# Designing a minibinder for the S4 domain of tyrosine–tRNA ligase

The target is the S4 RNA-binding domain of tyrosine–tRNA ligase from Limosilactobacillus reuteri.

Target sequence: ENIIIWLTDNGIEPSRRQARQDVSSGAIRINGEKVDDVDAEIDPQAHFAGKFVIVRKGKKHYYLARVK

Starting binder: MRKEIEAKAQAVADSLGAKLEPVPLADSIKDGSAFVIEVKGKVVFYLIIDGDIYMNAYNDKDLTTPLLSKSGSYEEADKAIDDFTADLKKLLQ

All structures and outcomes here are computed predictions, and none has been checked by experiment.

## The binder's sheet and its edges

What does P24T+V43L+D52Y do to the starting binder?

It is predicted to be damaging, so the start remains the running best. Tyrosine at 52 gives up the aspartate's salt bridge to target K60 and finds no replacement. L43 meets target F52 as valine did, and position 24 stays marginal. The lost charge pair may contribute, but some packing elsewhere also disappears.

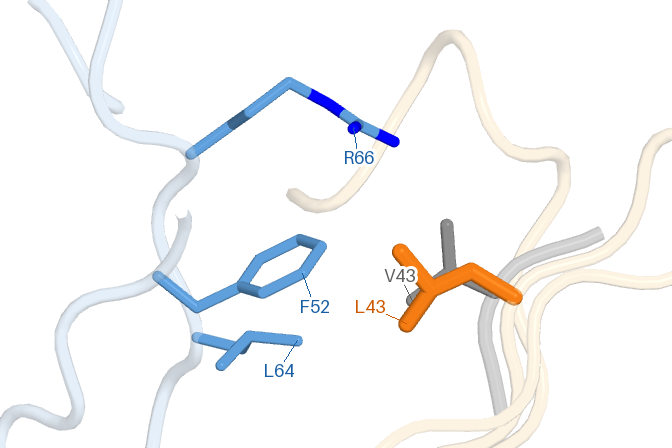
V43L beside target F52, L64 and R66, with the old side chain gray, the new one orange and target residues blue. Dashes in these pictures mark polar contacts in a single prediction; the description keeps to bonds found in a majority of the models.

How does I29V+F35Y+F45L compare with the start?

The modelled interface improves slightly, and all three changes carry forward. The smaller V29 and L45 keep their predecessors' partners, target G32 and target I54 and L64 respectively, while Y35 has no lasting contact. Binder Y58 and L63 gain hydrogen bonds to the target backbone, perhaps offsetting the loss of binder D52's salt bridge.

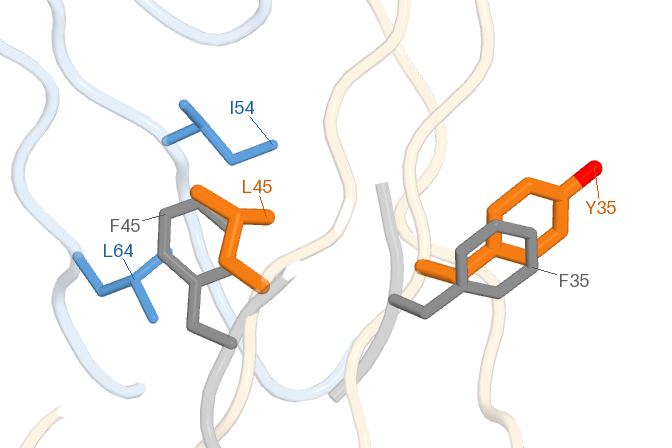
F45L and F35Y, shown with target I54 and L64.

What happens when L47D puts a charge in the third strand?

The change is predicted to be advantageous and joins the running best. Leucine lay against target I54 and Y62; aspartate leaves the isoleucine but stays against the tyrosine and hydrogen-bonds to it. Binder S28 also gains a hydrogen bond to target E33. A likely explanation is that the tyrosine's hydroxyl makes this edge of the hydrophobic patch suit a short acceptor.

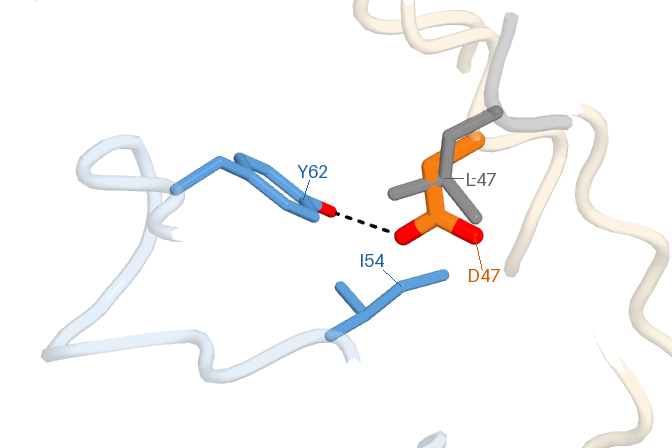
L47D beside target I54 and Y62.

## The loops and outer strand

How does the loop change L25Q fare?

It is predicted to be tolerated, with no clear gain, and is not kept. Glutamine rests against target N31 as leucine did, suggesting that this spot need not be hydrophobic. Binder P24 and S28 lose contacts at little apparent cost.

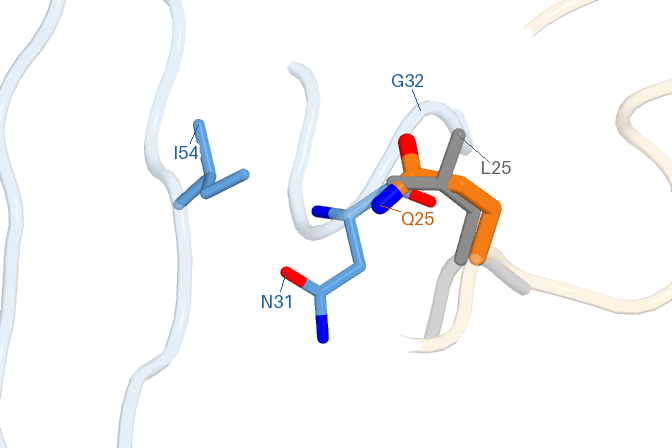
L25Q with target N31, G32 and I54.

What follows from D27P+K70R+S71D?

The modelled interface improves, making this the running best. Serine at 71 had no stable partner, whereas aspartate forms a salt bridge with target K60. Positions 27 and 70 stay out of steady contact. The new charge pair is the simplest explanation, though proline might also help by stiffening its loop.

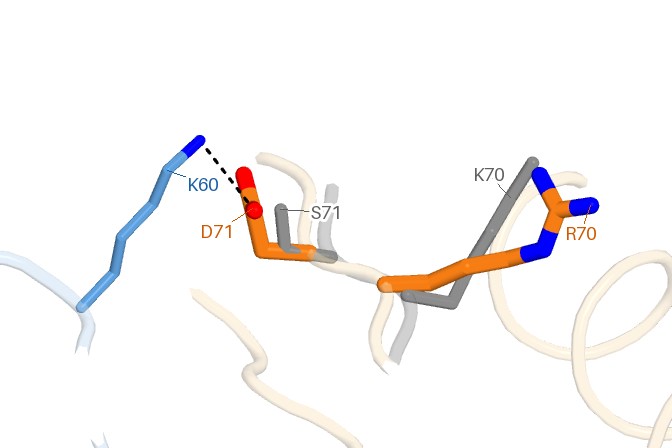
S71D and K70R, shown with target K60.

Does reversing a loop charge with D60K matter?

The modelled interface is essentially unchanged, and the binder keeps D60. Either side chain only grazes target R66, probably too loosely for attraction or repulsion to count for much.

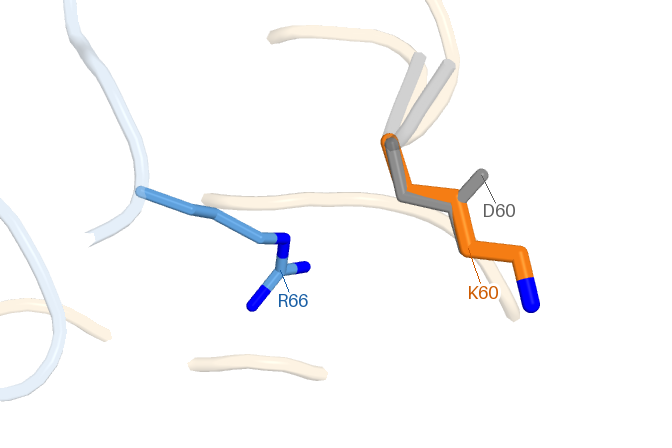
D60K near target R66.

## The target's hydrophobic face

What is the effect of L45F+K61D+D71V?

The modelled interface deteriorates sharply, and the changes are dropped. F45 touches target I54, Y62 and L64, just as leucine did, and position 61 remains unengaged. Valine at 71 cannot pair with target K60, and binder Y54 lets go of target R56. These polar losses may matter, though the ring's bulk could contribute too.

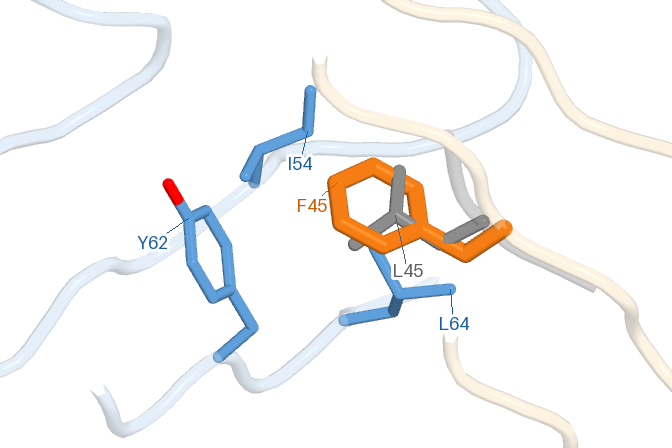
L45F against target I54, Y62 and L64.

And what of V29I+L45F+D71S?

This set is predicted to be damaging, so the running best stands. I29 still sits against target G32, and F45 keeps leucine's partners. Serine at 71 is polar but uncharged, and the bridge to target K60 vanishes. As in the previous round, that loss cannot be separated from the larger side chain at 45.

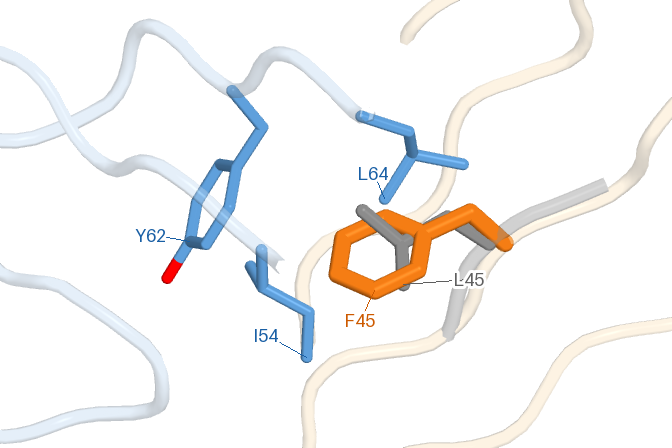
L45F with target I54, Y62 and L64 around it.

What does removing a hydroxyl through Y58F do?

It is predicted to be tolerated, without displacing the running best. Tyrosine hydrogen-bonded to the backbone of target Y62 and leaned on target L64; phenylalanine lies across target Y62, Y63 and L64. Broader nonpolar contact seems to make up for the missing bond.

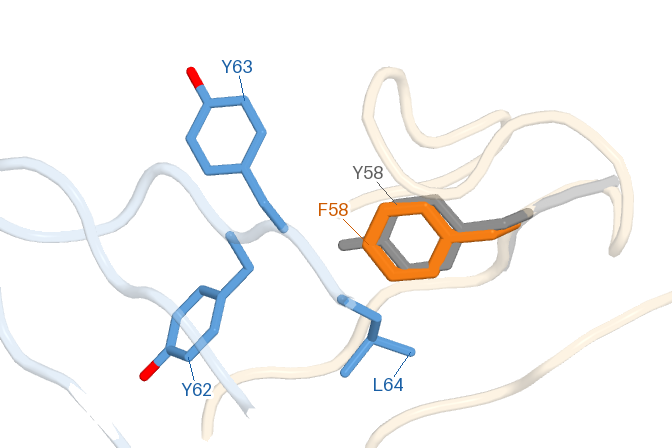
Y58F beside target Y62, Y63 and L64.

How does the interface respond to E21Y+V36I+E38V?

In the model it deteriorates greatly, and nothing is kept. Binder E38 both lay against target F52 and formed a salt bridge with target R66, while the short, neutral valine merely brushes the ring. I36 adds contact with target F48, and Y21 finds no partner. Losing glutamate's reach and charge at 38 is the likeliest cause, although the round does not isolate it.

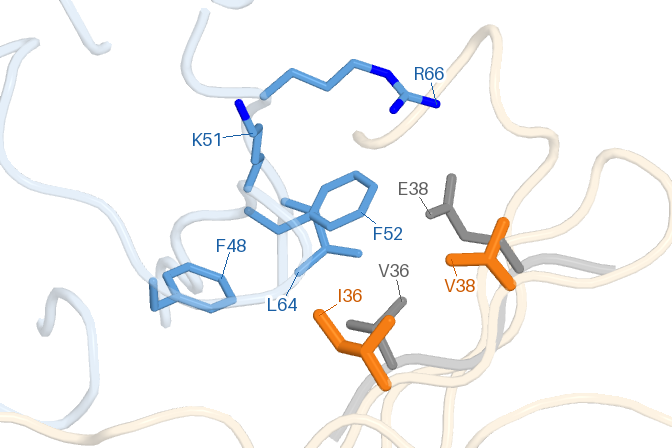
V36I and E38V among target F48, K51, F52, L64 and R66.

## The charged and polar rim

Where does P27K+K42Y+D71V lead?

It is predicted to be severely damaging and is set aside. Positions 27 and 42 have no persistent target contact before or after. V71 loses the bridge to target K60, and binder Y54 slips off target R56 and K60. Binder L45 is unchanged here, which strengthens the case for an acid at 71, though removing the proline may also cost something.

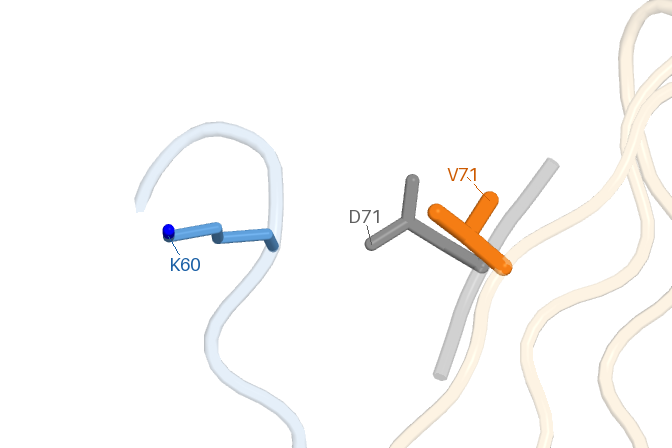
D71V near target K60.

What comes of rearranging charges with E38Q+D47K+I49E?

The modelled interface deteriorates markedly, leaving the running best in place. Q38 reduces the salt bridge with target R66 to a hydrogen bond, and K47 touches target Y62 without bonding to it. E49, where isoleucine had hardly any contact, gains bridges to target R29 and R56. These evidently do not compensate, perhaps because lysine at 47 is poorly suited to such a basic surface.

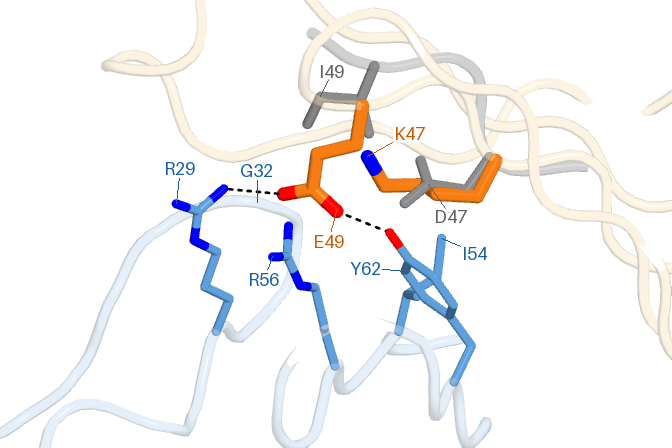
I49E and D47K with target R29, G32, I54, R56 and Y62.

How does S28N+V29I+L63Q turn out?

It is predicted to be damaging and is not adopted. N28 touches target E33 but lacks serine's hydrogen bond, while I29 stays on target G32. Q63 retains the backbone pairing with target L64 and adds hydrogen bonds, including to target R66, yet abandons leucine's contact with target F52. Exposed polar bonds may be a poor trade for covering an aromatic ring.

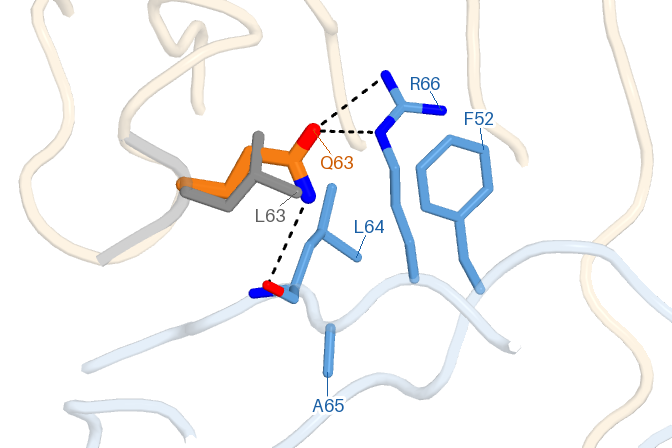
L63Q beside target F52, L64, A65 and R66.

What does D47H+N59D+D71E bring?

The modelled interface deteriorates, and the running best holds. E71 preserves the salt bridge to target K60, and position 59 has no steady partner. H47 lies against target I54 and Y62 without aspartate's hydrogen bond, so position 47 is the leading suspect. Binder Y54 also loses its hold on target R56.

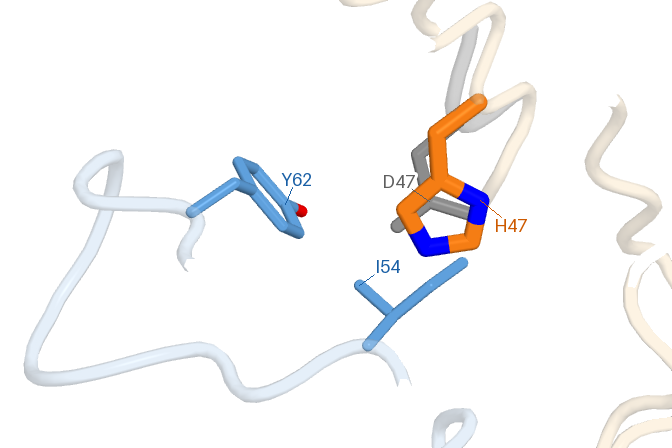
D47H next to target I54 and Y62.

## Around target Y62 and L64

How does L45F+T65K+D71A compare with the running best?

The combination is predicted to be damaging and is discarded. Phenylalanine at 45 again reaches no new partner, and position 65 stays unengaged. Alanine at 71 removes the bridge to target K60, fitting the pattern of the other neutral replacements there.

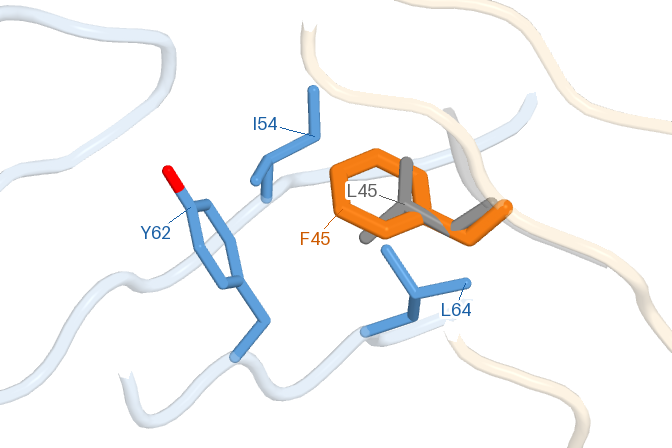
L45F facing target I54, Y62 and L64.

What happens with L45W+I49E+L63D?

The modelled interface deteriorates steeply, so none of these carries forward. W45 keeps target I54 and Y62 but loses target L64. D63 gives up both leucine's nonpolar contacts and its backbone bond to target L64. E49 again bridges to target R29 and R56 without rescuing the design. Extra bulk and a charge probably both disturb the fit over the hydrophobic patch.

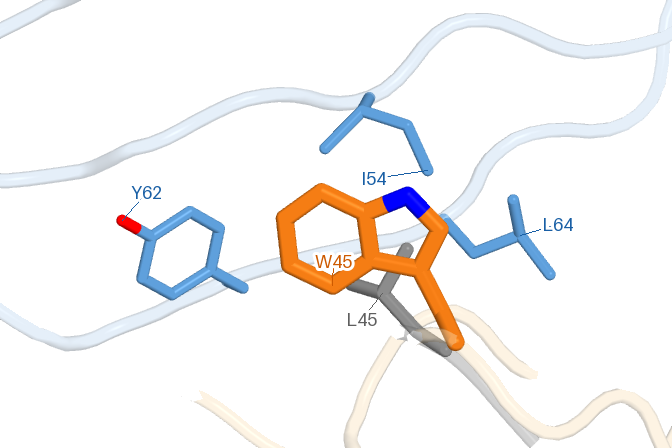
L45W with target I54, Y62 and L64.

What is the result of I48L+I53V+Y58F?

It is predicted to be advantageous and becomes the running best. F58 again trades a hydrogen bond for contact across target Y62, Y63 and L64, while binder V43 reaches target L64 and binder N56 meets target Y62. Since Y58F alone was neutral, the gain appears to need one or both of the other changes. Neither position has steady target contact, so the contacts leave the mechanism open; a subtle adjustment of the binder's sheet is possible.

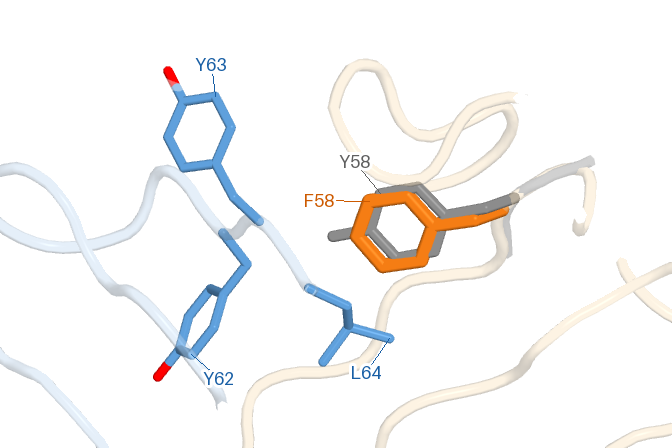
Y58F alongside target Y62, Y63 and L64.

How does V29T+D47L+T64A affect this design?

It is predicted to be strongly damaging and is rejected. L47 regains target I54 but forfeits the hydrogen bond to target Y62, undoing an earlier favorable change. T29 exchanges contact with target G32 for a bond to the backbone of target N31, and A64 swaps target Y63 for target I12. Either could add to the cost.

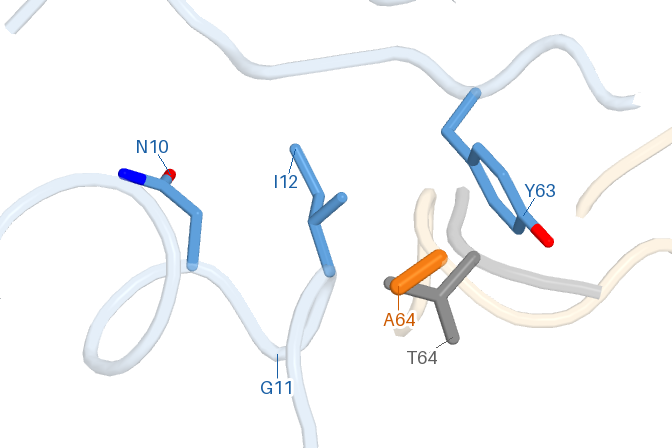
T64A among target N10, G11, I12 and Y63.

What do the reversions D47L+F58Y+D71S produce?

The modelled interface deteriorates substantially, and the running best is retained. Y58 recovers its bond to the target backbone, but L47 cannot hydrogen-bond to target Y62 and S71 loses target K60. Because tyrosine and phenylalanine at 58 fared alike in isolation, removing the aspartates is the more plausible cause.

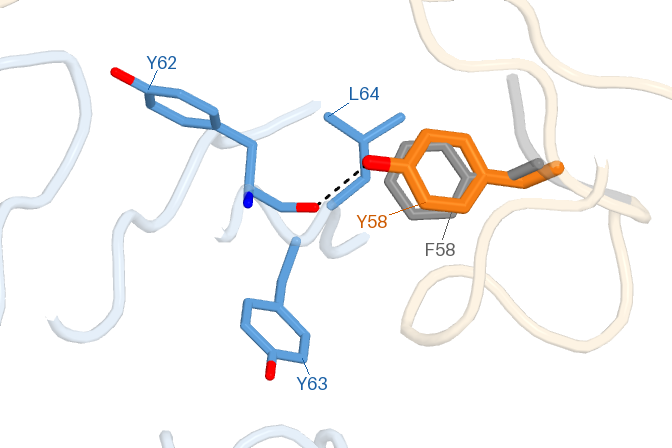
F58Y beside target Y62, Y63 and L64.

## The whole interface

The best design carries D27P+I29V+F35Y+F45L+L47D+I48L+I53V+Y58F+K70R+S71D. Its modelled interface is far better than the starting one and is predicted with confidence.

Final binder: MRKEIEAKAQAVADSLGAKLEPVPLAPSVKDGSAYVIEVKGKVVLYDLIDGDVYMNAFNDKDLTTPLLSRDGSYEEADKAIDDFTADLKKLLQ

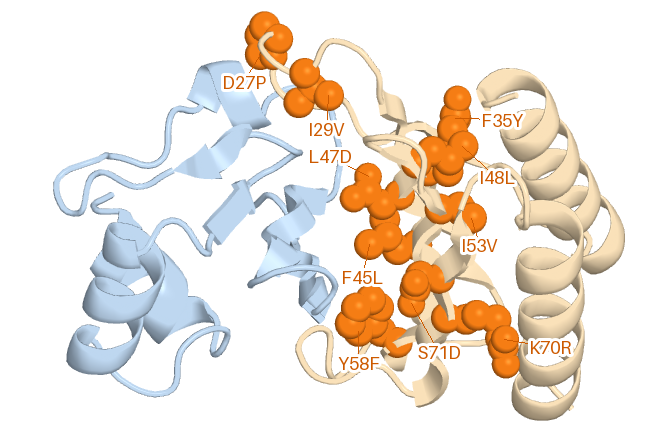
The final complex, with the target pale blue, the binder pale orange and side chains that differ from the start as orange spheres.

The predictions favor a nonpolar center with well-placed acids around it. Binder V23, V36, V43, L45 and L63 cover target F52, I54 and L64 with aliphatic side chains. Either tested aromatic ring serves at binder position 58, and the backbones of binder A26 and L63 pair with target N31 and L64.

At the rim, the clearest preference is for aspartate at binder position 47, bonding to target Y62. Evidence from combined changes also favors an acid at 71 for target K60 and glutamate at 38 for target K51 and R66. Binder positions 25 and 60 accept the substitutions tried.

The models argue against removing those acids, enlarging binder L45 or making binder L63 polar, although these changes were only tested alongside others. New salt bridges from binder position 49 to target R29 and R56 are not predicted to make up for such losses.